Q: What is the target, and what is the starting design?

A: The target is a methylated-DNA--[protein]-cysteine S-methyltransferase from Chloroflexota, possibly a single domain of it: MYGPMIAAASARGVCRLLPPGQRMDDLVRWLERHAPEARLEPDEAADWGLRVQVPEYLAGRRRAFTVPLDLRGTPFQRAVWRAVCAIPYGETRSYADIARAVGRPGAWRAVGAANAVNPVCLVIPCHRVIGADGTVKGYAGGVLNRHLLLAIERDRPGGS

The starting design is a 64-residue minibinder: DKISIIEFGFEENLRDFRAYKNYLEKFIKIAEKEFDPDDEELKRELEEMKKSLKKMEKYLKENQ

The two are predicted to dock like this:
């Protein structure tokens, strides 16, 4: 996971963060679906702290983001993403745990689908959601990237 | 209404850049040992990680 990261933000917060390797065309298509009337401006407005906080997190120096989010999705998707944001650094939860947290016990498959379309990787820590058997399907950043992020969180310098 | 497009990376903080590179390098060694080499999706993902590591090493060599 190296290379320029691409994000989109509104006056309310970050609405999209692409992992490295995805292209501007992918972002534009996403925006056509989720912000069809938006005026797109290159690299001019507040990034809400992304340029500082993402490198700090990947370096193992940051445990929590303070970046505001402009979540664009169904009410169920947004509830799932907010519950995922509540998972503490270095911890994991199952899909069933998240389903219970959003008041929909039994909806673990739907939670998995929502986790897979996480619009703001890292800030919404979808890598902290796992199957009961440790399997990962639909993680937006890939299976190995999930394990890398969890390894970083466990090996934090100076932390206990 | 108004959406800013933001591009960013590590290049302004070489300490953070090196720290992440070290995590990635260590992880690649573990992944080569522990994940199924016949899983084509994981194989492709691992190769992308290796390409990233090479780019980071080249950047550090050129900017020391």
């Amino acid at each position: 996971m190296y290379g320029p990261m691409i994000a989109a933000a509104s006056a309310r917060g970050v609405c999209r963060l692409l992992p490295p390797g995805q292209r501007m065309d992918d972002l534009v298509r996403w925006l056509e679906r989720h912000a069809p009337e938006a005026r797109l401006e290159p690299d001019e407005a507040a990034d809400w702290g992304l340029r500082v906080q993402v490198p700090e997190y990947l370096a193992g120096r940051r445990r929590a983001f303070t970046v505001p989010l402009d979540l664009r999705g169904t009410p169920f998707q947004r509830a799932v993403w907010r519950a995922v944001c509540a998972i503490p650094y270095g911890e994991t939860r199952s899909y069933a745990d998240i389903a219970r947290a959003v008041g929909r016990p039994g909806a673990w498959r739907a939670v998995g689908a929502a986790n897979a379309v996480n619009p703001v990787c890292l800030v919404i820590p979808c890598h902290r959601v796992i199957g009961a058997d440790g399997t990962v399907k639909g993680y937006a950043g890939g299976v190995l990237n999930r394990h890398l992020l969890l390894a970083i969180e466990r090996d934090r310098p100076g932390g206990s | 209404d108004k959406i800013s497009i933001i591009e960013f990376g590590f290049e302004e903080n070489l300490r953070d850049f090196r720290a992440y590179k070290n995590y990635l390098e260590k992880f690649i060694k573990i992944a080569e040992k522990e994940f199924d080499p016949d899983d084509e999706e994981l194989k492709r993902e691992l190769e992308e990680m290796k390409k990233s590591l090479k780019k980071m090493e080249k950047y550090l060599k050129e900017n020391q």

All structures and binding effects here are computed, not measured.

Q: How does the binder sit?

A: Its strand pairs with the target's backbone at M5, A7, A9, R39, E41 and D43. Its first helix lies across target L58, A59, L148 and I152, and its second meets target Y2 and G142 to N145.

Q: What do the binder substitutions D1->H and I5->W do? D1 makes a backbone hydrogen bond with target R39, and I5 touches target M24 and L27.

A: Computed binding goes up, and this becomes the running best. H1 keeps the backbone bond. W5 adds target A8, L40, E41 and P42, so its large ring probably fills spare room, though neither substitution is tested alone.

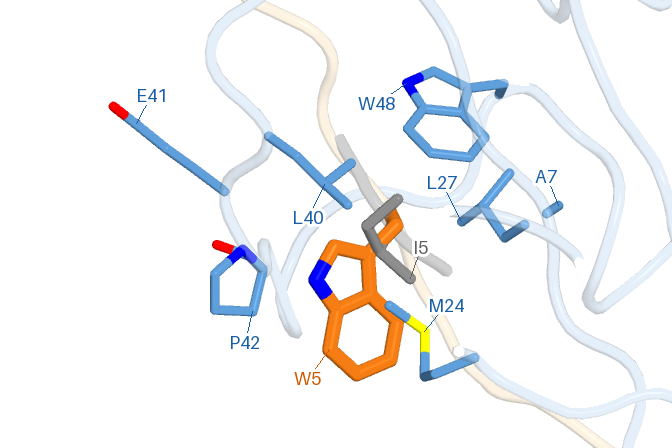
I5->W near target M24, L27 and L40, with the old side chain gray, the new one orange and target residues blue. These views use one predicted model apiece and draw its polar contacts as dashes; some don't hold up in repeat predictions, and the text doesn't count them.

Q: What about I3->M with D16->V? I3 nestles against target L31, A38 and L40, while D16 forms a salt bridge with target R61.

A: The design ranks far lower and is dropped. M3 keeps similar neighbors, but V16 cannot pair with R61, a plausible cause.

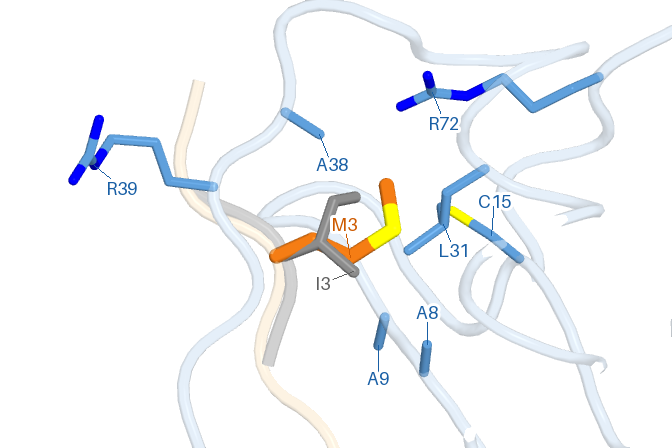
I3->M beside target L31 and A38.

Q: And G9->M with F27->W? G9 only grazes target P55, and F27 rests on target L144, H147 and L148.

A: The calculation disfavors the pair. M9 reaches target G3 and P4, while W27 trades packing against L144 for a hydrogen bond to its backbone. That nonpolar contact may be worth more.

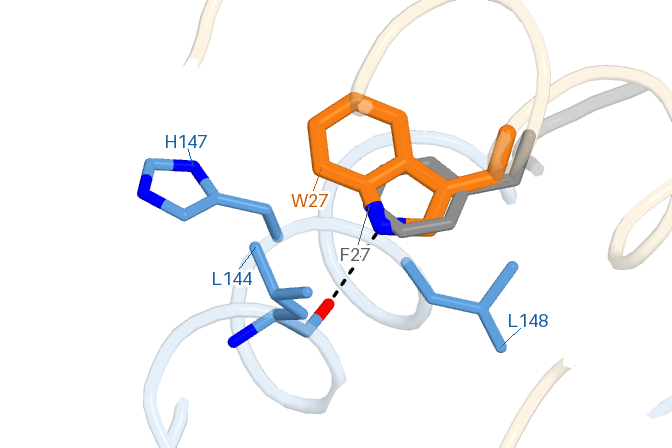
F27->W with target L144, H147 and L148.

Q: How do F8->Y, F27->A and E45->R fare? F8 sits among target M5, L17, L50, R51 and V54, F27 covers target L144, and E45 hydrogen-bonds to the target backbone from V143 to N145.

A: Computed binding goes down. Y8 loses packing with M5, L17 and V54, and A27 loses L144. R45 gives up the backbone bonds and brings positive charge near target R146. Any of these could contribute.

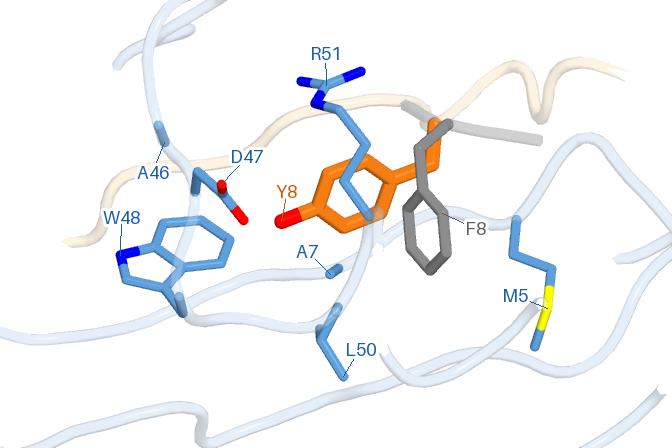
F8->Y near target M5, L50 and R51.

Q: What of K2->R with E45->V? K2 leans on target E41, and E45 holds that same stretch of backbone.

A: This is predicted to be very damaging. R2 gains a salt bridge with E41, but V45 touches only target M1. Valine's side chain cannot hydrogen-bond, which probably costs the grip on V143 to N145.

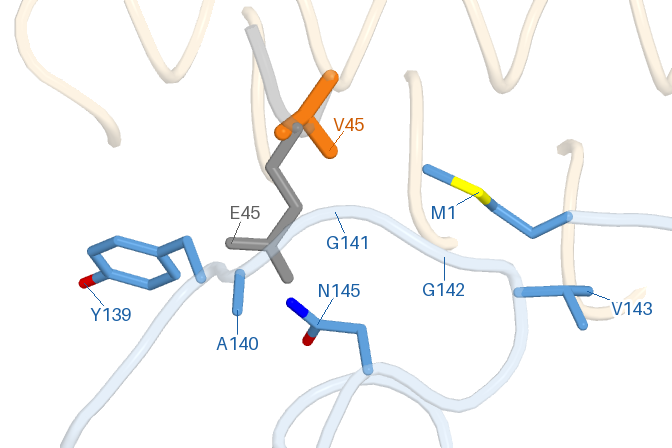
E45->V with target M1, G142, V143 and N145.

Q: Take D16->M, A19->W and M49->V. D16 pairs with target R61, A19 touches target A59, and M49 lies on target L144, N145 and L148.

A: The design is far inferior by the score. The salt bridge disappears, W19 finds no new partner, and the shorter V49 leaves its patch for target Y2. Lost charge pairing and lost packing are both suspects.

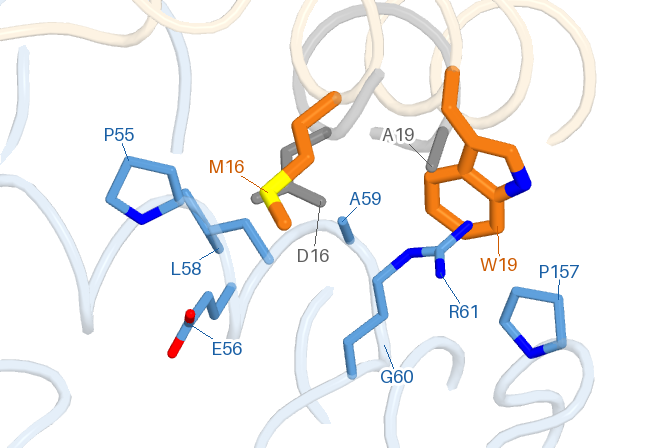
D16->M and A19->W near target P55, A59 and R61.

Q: And I6->L with E45->Q? I6 touches target A46 and W48, and E45 binds the target backbone at V143 to N145.

A: Both are predicted to be tolerated, with about the same rank, so the running best stands. L6 keeps those neighbors, and Q45 still bonds to V143 and L144. Hydrogen bonding at 45 seems to matter more than negative charge.

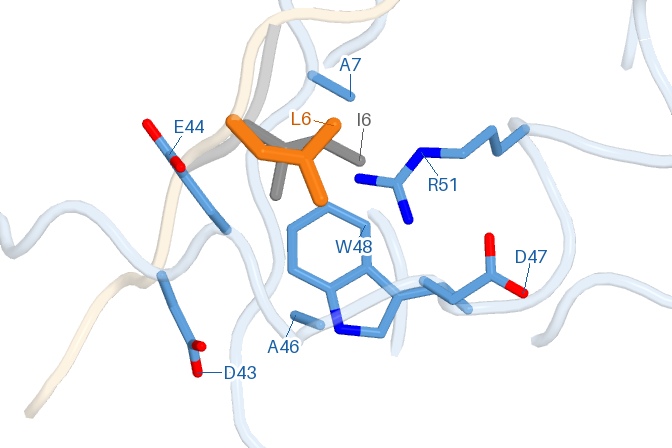
I6->L beside target A46 and W48.

Q: What happens with W5->Y, F10->L and D16->L? W5 sits by target M24, L27 and L40, F10 touches target Y2, P55 and L58, and D16 pairs with target R61.

A: Computed binding falls sharply. Y5 retains tryptophan's partners, but L10 keeps only L58 and L16 only P55. The salt bridge is missing again, though the blame may be shared.

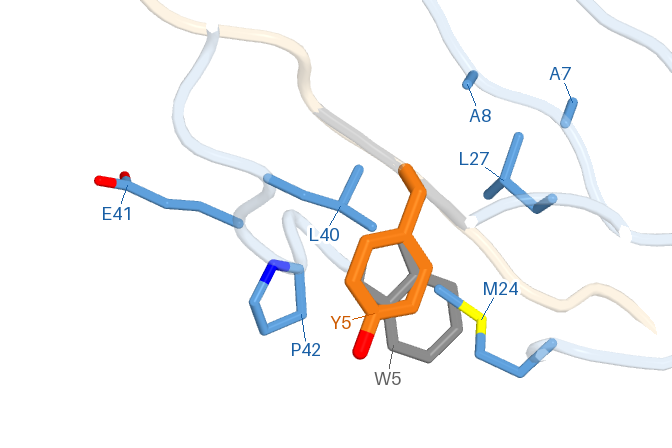
W5->Y among target M24, L27, L40 and P42.

Q: How about F8->W with L42->M? F8 occupies the pocket by target L17, L50 and V54, and L42 touches target V143 and L144.

A: It ranks lower. Both new residues keep the old partners, and W8 adds target A7, so the contacts do not explain the decline.

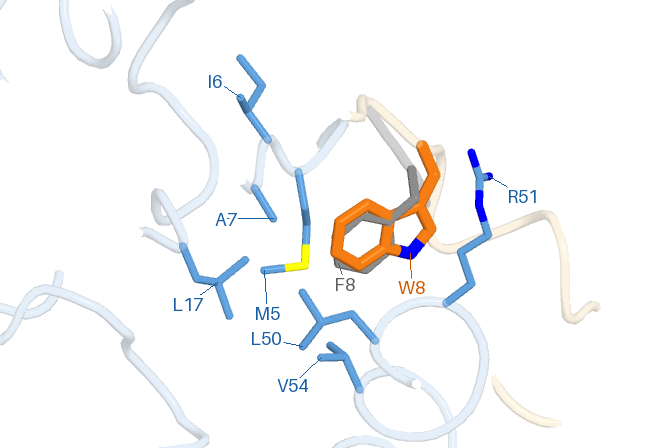
F8->W among target M5, L17, L50 and V54.

Q: What do E11->R, F27->Y and F35->D bring? E11 hydrogen-bonds to target Y2. Both phenylalanines cover target L144 and H147, and F27 also reaches target L148.

A: They are strongly disfavored by the calculation. R11 touches Y2 without the hydrogen bond, Y27 keeps only H147, and D35 has no lasting contact. Uncovering the target's leucines is a likely cost.

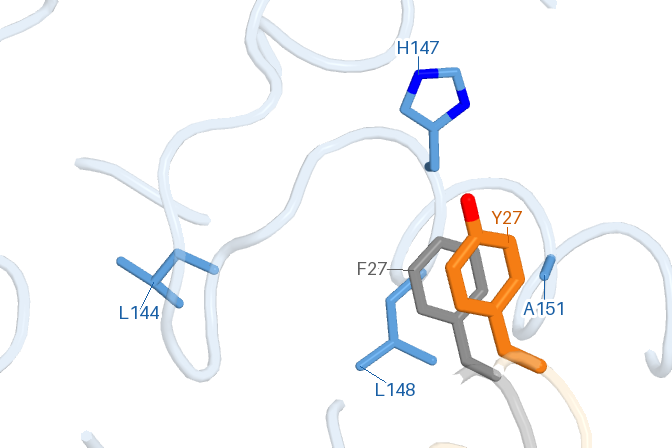
F27->Y near target L144, H147 and L148.

Q: And W5->L with I6->R? W5 spans target M24, L27, L40 and P42, while I6 touches target A46 and W48.

A: Computed binding hardly changes, and neither is kept. L5 loses packing with L27, E41 and P42. R6 hydrogen-bonds to the backbone of target E44 and A46, although it approaches the positive target R51. Gains and losses may cancel.

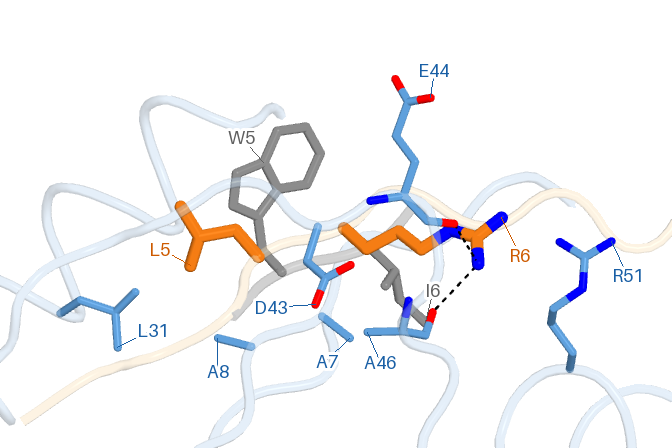
W5->L and I6->R near target A8, E44, A46 and R51.

Q: What about I6->L, F27->E and L42->E? I6 lies against target A46 and W48, and F27 and L42 both press on target L144.

A: The design ranks much lower. L6 keeps its neighbors, but neither glutamate holds a contact, and the binder shifts. Since L6 was tolerated earlier, charges facing a nonpolar patch are the likelier problem.

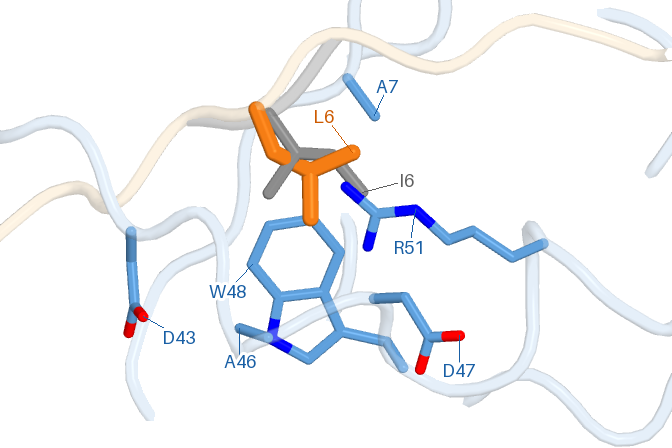
I6->L near target A46, D47 and W48.

Q: How does I6->R fare with Y23->K? I6 touches target A46 and W48. Y23 touches target A59 and I152 and hydrogen-bonds to target D155.

A: The pair is predicted to be advantageous and joins the running best. R6 again bonds to the backbone of E44 and A46. K23 keeps A59 and I152 while forming a salt bridge with D155. Either polar gain could be responsible.

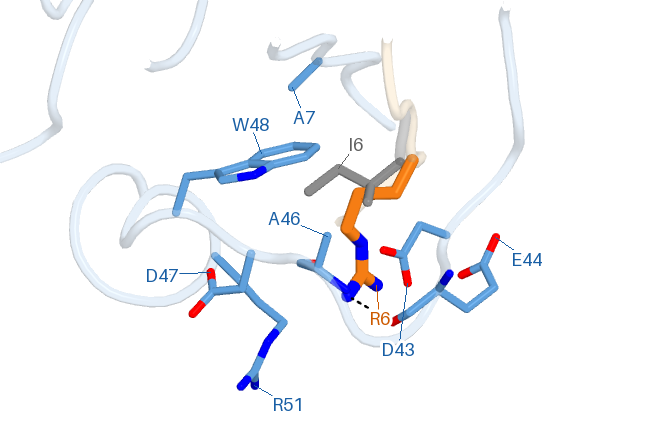
I6->R with target E44, A46, W48 and R51.

Q: And F10->L, S52->D and K55->R? F10 now touches target Y2, M5, P20 and L58, S52 bonds to the backbone of target M1, and K55 rests on target Y2.

A: The design is superior by the score, and all three carry forward. L10 keeps Y2 and L58, while D52 and R55 both hydrogen-bond to Y2's backbone, perhaps securing the target's N-terminus. L10 also appeared in a much lower-ranked design, so its own effect is unclear.

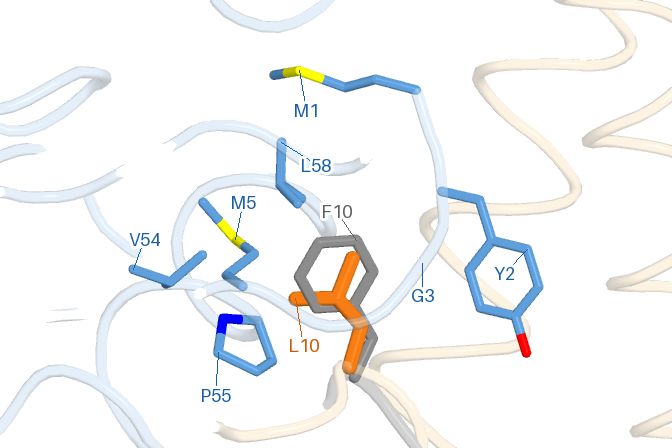
F10->L near target Y2, M5 and L58.

Q: What follows from W5->T with D16->M? W5 reaches from target M24 and L27 to L40 and P42, and D16 pairs with target R61.

A: Computed binding drops steeply. The small T5 packs against only M24 and L27, and M16 moves to target V54 and L58 without a salt bridge. Both losses probably count.

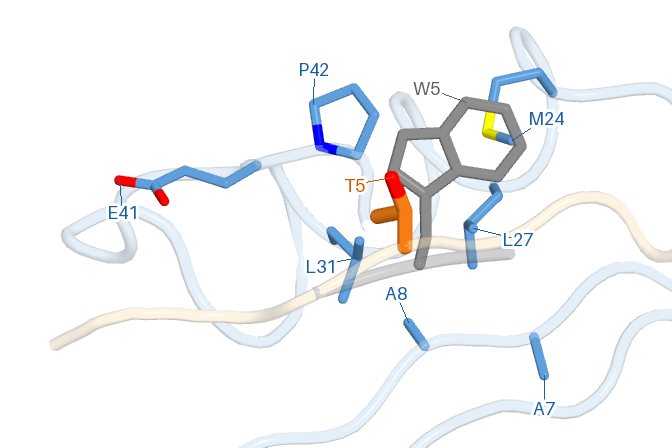
W5->T near target M24, L27 and P42.

Q: What about E11->L with L46->M? E11 hydrogen-bonds to target Y2, and L46 touches target L144.

A: The calculation disfavors them, leaving the running best unchanged. M46 keeps L144, but L11 exchanges Y2 for target P55. The missing hydrogen bond may explain it.

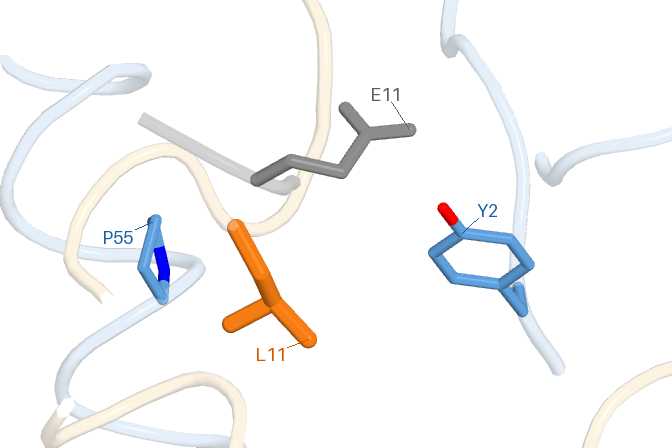
E11->L with target Y2 and P55.

Q: Which design is best overall?

A: The one carrying D1->H, I5->W, I6->R, F10->L, Y23->K, S52->D and K55->R. It ranks far above the start, with a confidently predicted interface: HKISWREFGLEENLRDFRAYKNKLEKFIKIAEKEFDPDDEELKRELEEMKKDLKRMEKYLKENQ

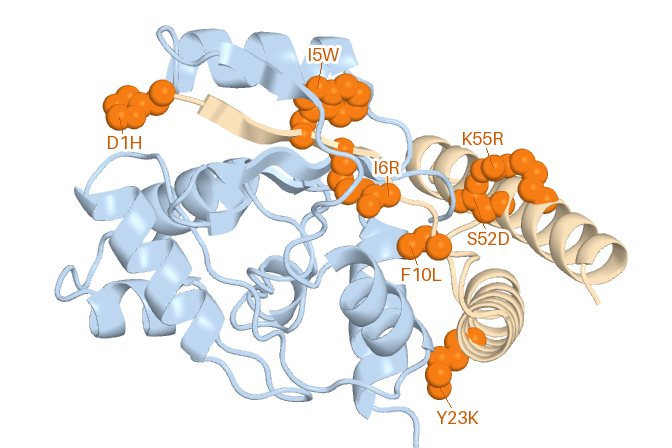
The final complex, with the target pale blue, the binder pale orange and the changed side chains as orange spheres.

Q: What does this target want from a binder?

A: The predictions favor a paired strand with I3, a large nonpolar side chain such as tryptophan at 5, and phenylalanine at 8. They favor nonpolar F27, L42, L46 and M49 over target L144 and L148, and glutamate or glutamine at 45 for backbone hydrogen bonds. Around these, they favor D16 facing target R61, K23 facing target D155, R6 bonding to the target backbone, and E11, D52 and R55 holding target Y2.

They argue against acids at 27, 35 and 42, valine or arginine at 45, threonine at 5, larger rings at 8 and 27, and nonpolar replacements for D16. Because the substitutions came in groups, these preferences for single positions remain inferences.